Shaping a minibinder for a DUF6933 domain

The surface this binder covers is a helix with exposed hydrophobic side chains and several glutamates, together with a neighbouring strand. It belongs to a DUF6933 domain-containing protein from Bacillota. All structures and binding outcomes here are predicted by a model, and none is measured in an experiment.

The target sequence: MFIECTKKCSEAMKIKTNDVVPMKREPFYEWHANLFMFDRRKGVILMNNQTRYCIVLYGLKAEHFKKFESIVLSAIRETFLAEGFSENKVDTYMDNCGEVIYTKTHDRSILSQISEFLISITWEIEEFIPNDHLNLIELNRWVGNNLMCGTLGYAHPIDLLNKEMSKIEA

The starting minibinder, 81 residues long: MSPEEAFRRSAYLYNNNPDYRSFAIKQVRFFLGKQIGKEAVANLTDDQLLIELVKFLSNSSPEIYEKYVKRQKVIIFLYED

Co-folded model of the target and the binder:
């Protein structure tokens, strides 16, 4: 799985991004990640390169950035299960992701989409906090069902996620 | 960052960064559209939109005002990258 980090995001993780470029892009197994701040707390938004489906992590501290990989993998699994995908399909998706590799961002249109979605997210996030979990699952589902990608023919992210998940044979 | 600092930095970026200005106008249009109706803000010019924002915030509760200021801190943070 490629996690394409903005400068702010990689600095918070205290990592250097890998310069690896995949021989073939598989956008459904690639995510852009950006850091944001809300109410003095750090968050990370991940956006899927294919579907624009978002995972919002909130209340991240230094200890969480040290184990960021495990937090992201758990958040994706939990959210996809909450969307109603079968455990077998979600497990197959996670297996197909493979090793996590952190790279620089490559698509300014996805970064622009993250910024536009954060406009709506910062207005809705208070209805989903306080939360005992870093992964705001119900916010993720709200974003996926309510926000639109104009560049994708006015589709909701959940519509594109459903399409891609239907291609998985588990 | 205090509310006053967030407002001053937002005003500076708005006046000196065209990309921030464009993003800030989209932000205000979305916010006011949610408060007073999407169609009420769709055809406002940038200046009209900012005038309507000031009118709205001047008449809003302290809770709504503080929510708006918190959003400015997030927007500033995104543009400092």
């Amino acid at each position: 799985m490629f996690i394409e980090c903005t400068k702010k995001c990689s600095e918070a993780m205290k990592i250097k991004t890998n310069d690896v470029v995949p021989m073939k892009r598989e956008p459904f197994y690639e995510w852009h990640a950006n850091l944001f701040m809300f109410d003095r707390r750090k968050g990370v938004i991940l956006m899927n390169n294919q579907t624009r489906y978002c995972i919002v992590l909130y209340g991240l501290k230094a200890e969480h950035f040290k184990k960021f990989e495990s937090i992201v993998l758990s958040a994706i699994r939990e959210t996809f299960l909450a969307e109603g995908f079968s455990e077998n399909k979600v497990d197959t998706y996670m297996d197909n992701c493979g090793e996590v590799i952190y790279t620089k961002t490559h698509d300014r249109s996805i970064l622009s989409q993250i910024s536009e979605f954060l406009i709506s997210i910062t207005w809705e996030i208070e209805e989903f906090i306080p939360n005992d979990h870093l992964n705001l699952i119900e916010l993720n589902r709200w974003v996926g069902n309510n926000l639109m990608c104009g560049t994708l023919g006015y589709a909701h992210p959940i519509d594109l996620l459903n399409k891609e998940m239907s291609k998985i044979e588990a | 960052m205090s509310p006053e600092e967030a407002f001053r930095r937002s005003a500076y970026l708005y006046n000196n960064n065209p990309d921030y200005r464009s993003f800030a106008i989209k932000q205000v249009r979305f916010f006011l559209g949610k408060q007073i109706g999407k169609e009420a803000v769709a055809n406002l010019t940038d200046d009209q939109l900012l005038i309507e924002l000031v009118k709205f915030l001047s008449n809003s509760s302290p809770e709504i005002y503080e929510k708006y200021v918190k959003r400015q801190k997030v927007i500033i943070f995104l543009y400092e990258d």

The binder meets the target through its second and fourth helices. The second lies against the target helix around I119 and W123, while the fourth runs from W123 to the strand carrying L35 through F38. Each trial makes one or more substitutions in the incumbent, the best binder so far, and is compared with it.

What does R71→H do in the binder's fourth helix? It is predicted to be very harmful. The arginine rests against target T122 and W123, and with histidine the model cannot place the binder reliably. A shorter, mostly neutral side chain may be unable to stand in for arginine in this particular design.

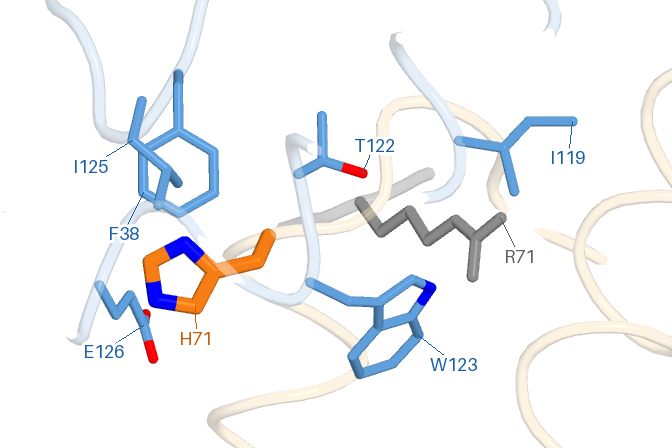
R71→H overlaid on the earlier pose near target T122, W123 and E126, with the old side chain gray, the new one orange and target residues blue. The close-ups each come from a single predicted structure, whose polar contacts are dashed; the discussion ignores those that don't recur across predictions.

How do F77→Y and E80→I fare near the binder's C terminus? The pair ranks far lower. Binder F77 nestles against target K8, L35, F36 and M37 and makes a backbone hydrogen bond to K8, which binder E80 only grazes. The variant has no dependable pose. Tyrosine's hydroxyl may be awkward in that snug site, but either substitution could be responsible.

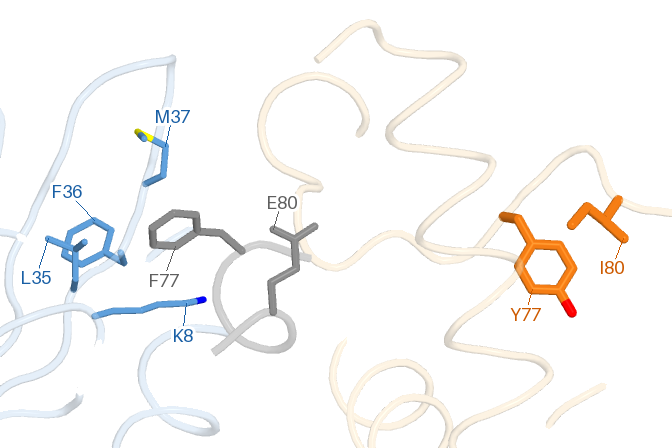
F77→Y and E80→I overlaid on the earlier pose, beside target K8, L35, F36 and M37.

What if the fourth helix takes K70→V and R71→L? The design comes out far behind. Binder K70 forms salt bridges with target D39 and E126, while R71 lies against target T122 and W123. With both positive charges gone, the binder's placement is uncertain, plausibly because nonpolar side chains offer those acidic residues nothing to pair with.

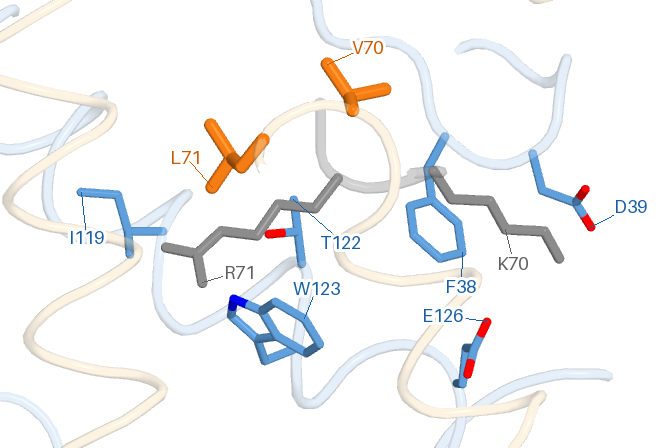
K70→V and R71→L overlaid on the earlier pose, near target D39, T122, W123 and E126.

Does I64→A, earlier in the same helix, make a difference? It ranks far higher and becomes the incumbent. Neither isoleucine nor alanine keeps steady contact with the target, and binder F30 loses its contact with target S120, so the contacts do not explain the gain. A smaller side chain might let the binder's helices settle differently.

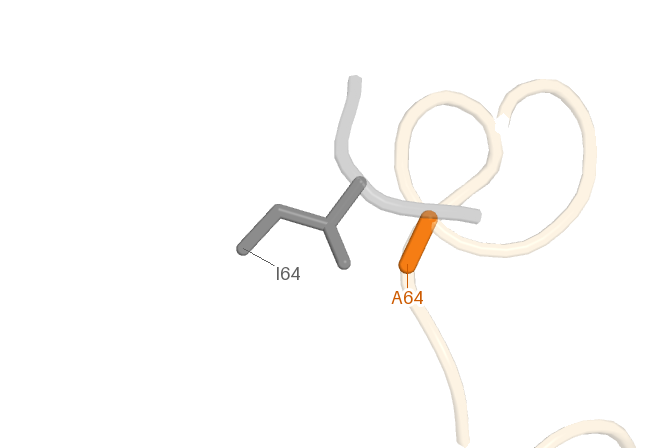
I64→A in the binder, with no target residue near enough to draw.

With A64 in place, how does R71→N turn out? It is expected to reduce affinity sharply. In this incumbent, R71 lies against target F38, T122 and W123, donates a hydrogen bond to the T122 backbone and pairs with E126. Asparagine yields no trustworthy pose. Being short and polar, it probably covers this partly aromatic patch poorly.

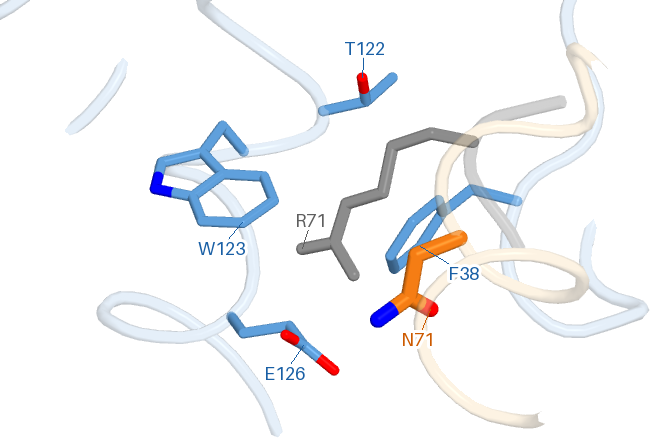
R71→N overlaid on the earlier pose, among target F38, T122, W123 and E126.

What comes of pairing R71→M with L78→F in the fourth helix? The combination is predicted to be harmless but no better, so the incumbent stays. Methionine keeps contact with target T122 and W123 without arginine's polar bonds, while binder K67 picks up a salt bridge to target E126 and a hydrogen bond to the W123 backbone. Binder F78 extends leucine's contact with target L118 to N34 and S115, and binder D19 loses its salt bridge to target R108. Gains and losses may cancel here.

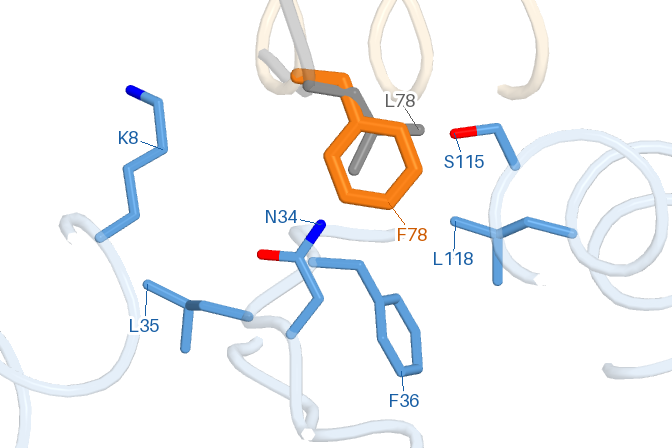
L78→F, with target N34, S115 and L118 among the surrounding residues.

How does the middle of that helix respond to V74→W? The variant ranks far lower. Valine fits against target F38 and T122. Tryptophan leaves F38 for L118 and I119, and still touches T122, adding a hydrogen bond to it. Meanwhile binder L78 loses target L118 and binder D19 loses target R108. The large ring seems to win its contacts by displacing its neighbours.

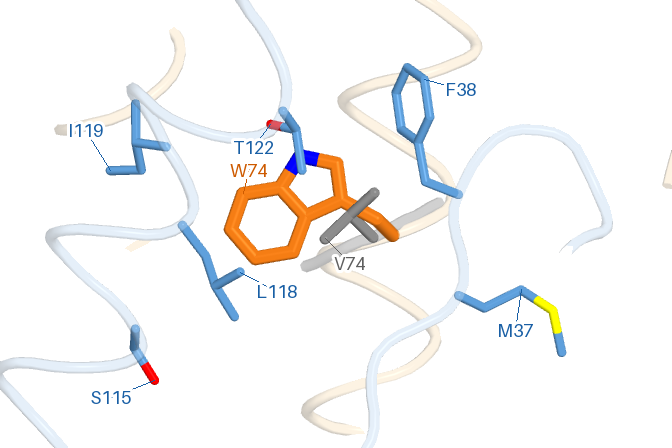
V74→W near target F38, L118, I119 and T122.

What happens with L78→R and E80→L, at the helix end and in the loop beyond? Together they are predicted to be very harmful. In the incumbent, L78 touches target L118 and E80 has a backbone hydrogen bond to target K8. The variant cannot be docked with confidence. A charge beside the nonpolar L118 is a likely cost, though the two substitutions are not tested apart.

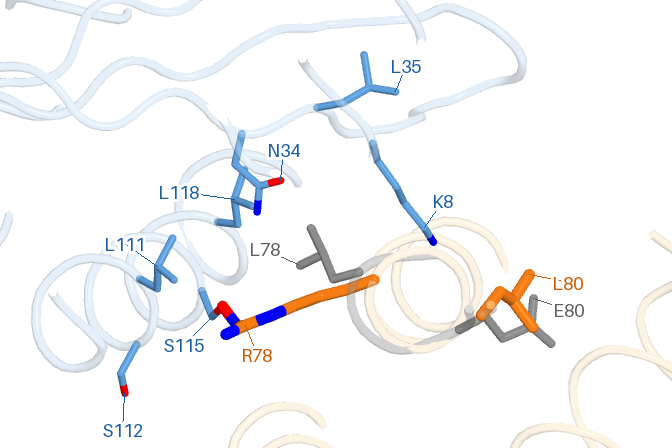
L78→R and E80→L near target K8, N34, S115 and L118.

Where do the adjacent substitutions L78→F and Y79→F leave the design? It comes out far behind. Binder F78 keeps target L118 and adds N34, but F79 lacks the hydroxyl of tyrosine, loses the hydrogen bond to target S115 and only brushes K8. Binder F23 also loses target S112. Since L78→F is tolerated alongside R71→M, suspicion falls on the missing hydroxyl, without proof.

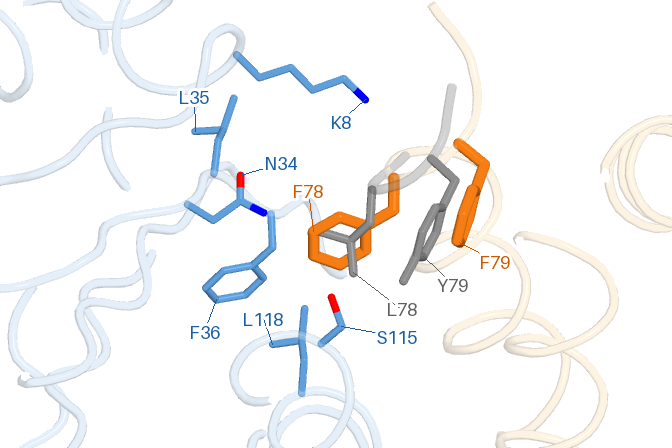
L78→F and Y79→F beside target K8, N34, S115 and L118.

What is the effect of F77→I on its own? It is expected to reduce affinity greatly. Phenylalanine's seat against target K8 and the L35 to M37 strand gives way to an unreliable pose. Isoleucine is also hydrophobic, so shape probably matters here: a short, branched side chain cannot span the same surface as a flat ring.

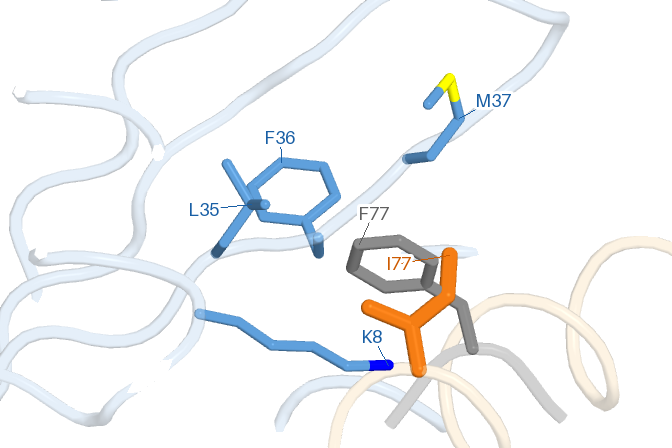
F77→I beside target K8, L35, F36 and M37.

How do K26→E and F30→L play out in the second helix? They rank far lower. Binder K26 pairs with target E116, and binder F30 leans on target I119 and W123. After the substitutions, the model finds no convincing placement. Reversing the charge would set two acids side by side, and leucine offers less surface than phenylalanine, so either or both may be at fault.

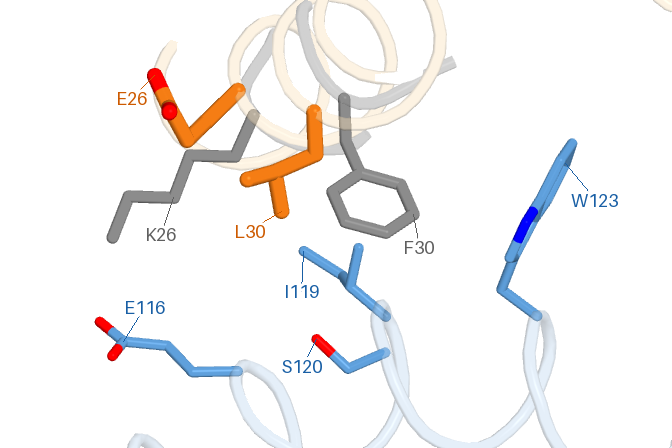
K26→E and F30→L overlaid on the earlier pose, facing target E116, I119, S120 and W123.

What about Q35→R in the second helix with K70→R in the fourth? This pair is predicted to be very harmful. Binder Q35 skims target W123, whereas R35 has no lasting contact. Binder R70 retains target F38 and E126 but gives up lysine's salt bridge to D39. Despite some new contacts elsewhere, binder F30 comes away from target I119 and W123. Keeping the charge at position 70 may not keep the geometry, although R35 could also cause the shift.

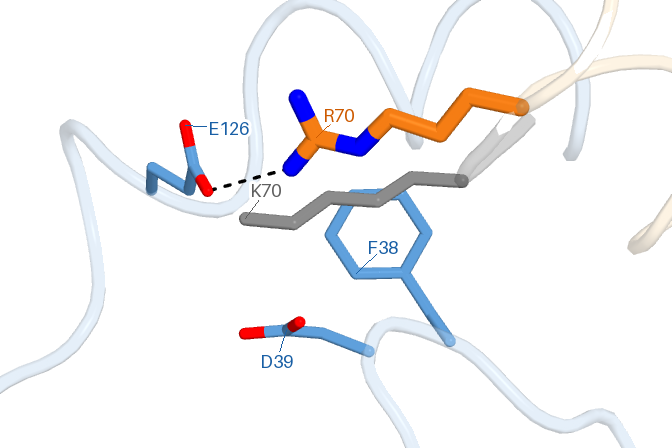
K70→R among target F38, D39 and E126.

How does the fourth helix take K70→Y with I75→V? The result comes out far behind. Binder I75 has no regular partner on the target, while K70 rests on target F38 and bridges D39 and E126. The variant's pose is unresolved. Tyrosine cannot form those salt bridges, which is the likelier explanation, though valine's weak taste for helices may contribute.

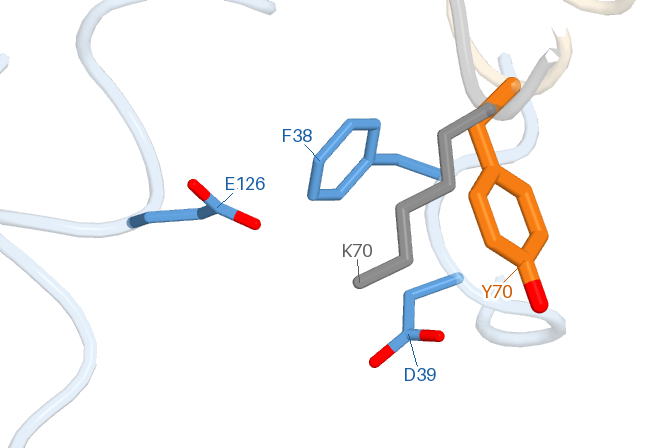
K70→Y beside target F38, D39 and E126.

What follows from Q27→F in the second helix together with R71→H? The design ranks higher, and both substitutions enter the incumbent. Where glutamine only grazes target I119, phenylalanine sits against it, a natural hydrophobic match. Histidine keeps arginine's contacts with target F38, T122 and W123 and hydrogen bonds to T122, but lacks the E126 salt bridge. Binder F23 moves from target S112 toward I119. Because R71→H alone fares badly in the starting design, its effect probably depends on its company, with A64, F27 or both making it acceptable.

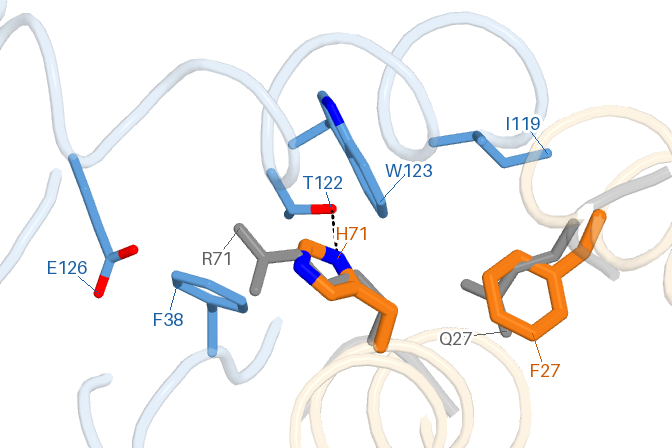
Q27→F and R71→H near target F38, I119, T122, W123 and E126.

What does F23→Y do, one turn away from binder F27? It ranks lower. Phenylalanine lies across target S115, E116 and I119. Tyrosine keeps S115 and E116 and gains hydrogen bonds to the side chain and backbone of S112, but leaves I119. New hydrogen bonds need not pay, since they replace bonds to water, and the longer side chain may fit less comfortably.

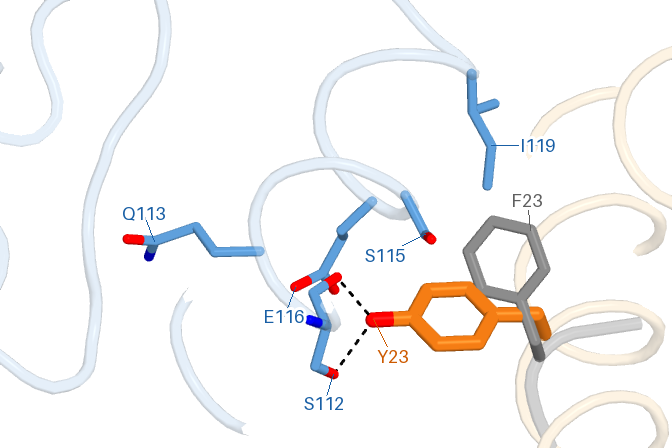
F23→Y beside target S112, S115, E116 and I119.

And what does F23→V do at the same position? It comes out ahead and is carried forward. Valine touches only target S115, giving up E116 and I119. Elsewhere, binder K67 gains a salt bridge and H71 a hydrogen bond to target E126, and binder L78 reaches target F36. Less bulk here may allow the fourth helix to seat more closely.

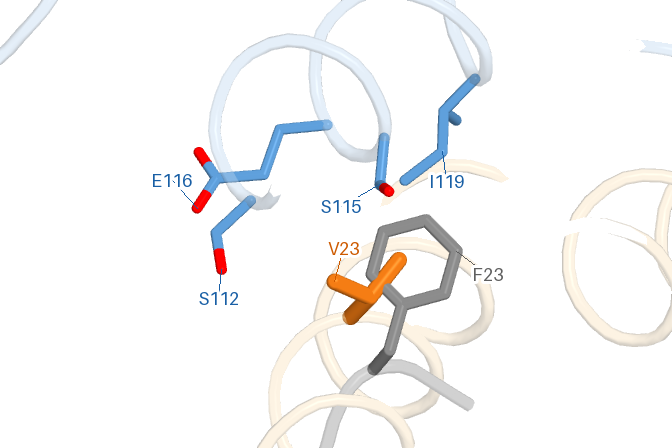
F23→V beside target S112, S115, E116 and I119.

How much does K67→Q matter in the fourth helix? It is predicted to be harmless, ranking about level, and the incumbent is kept. Glutamine still touches target W123 but drops lysine's salt bridges to E126 and E127. The bonds from binder K70 to target D39 and from binder H71 to target E126 also go. These polar links may add little once the surrounding packing is in place.

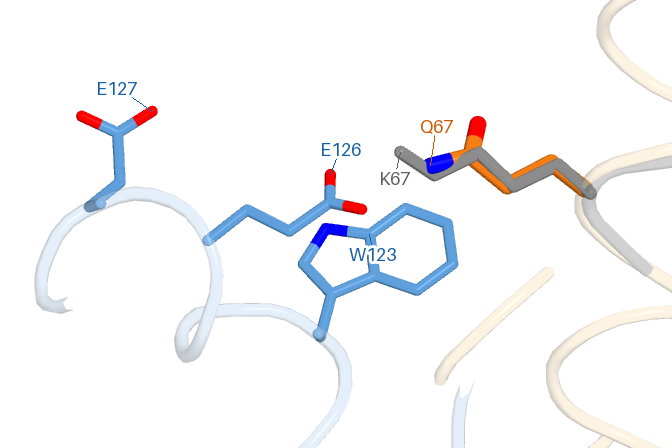
K67→Q near target W123, E126 and E127.

The best design overall carries F23→V, Q27→F, I64→A and R71→H. It ranks far higher than the start, and its interface is predicted with confidence.

Its sequence: MSPEEAFRRSAYLYNNNPDYRSVAIKFVRFFLGKQIGKEAVANLTDDQLLIELVKFLSNSSPEAYEKYVKHQKVIIFLYED

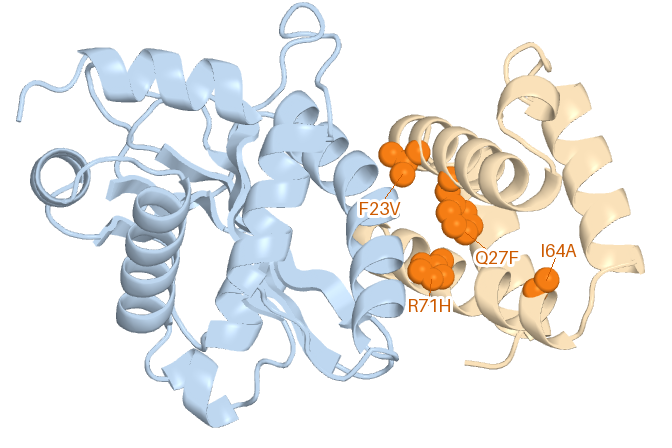
The final complex, with the target pale blue, the binder pale orange and the side chains that differ from the start shown as orange spheres.

The predictions favor a binder that covers target I119 and W123 with aromatic side chains, here F27, F30 and F31, and sets F77 against target K8 and the strand. They favor compact residues at binder positions 23 and 74, and alanine over isoleucine at 64, away from the interface. Position 78 appears to suit a hydrophobic side chain facing target L118. Position 71 seems to need one that can lie against target T122 and W123, with arginine, methionine or histidine serving depending on the rest of the design.

Around that core, the favored designs keep K26 opposite target E116, K70 between target D39 and E126, and Y79 bonded to target S115, although the evidence for each comes from paired substitutions. The charge at binder position 67 looks dispensable. The predictions argue against tyrosine at 23, asparagine at 71, tryptophan at 74 and isoleucine at 77, and, less certainly, against an acid at 26, replacing the lysine at 70 or putting a charge at 78.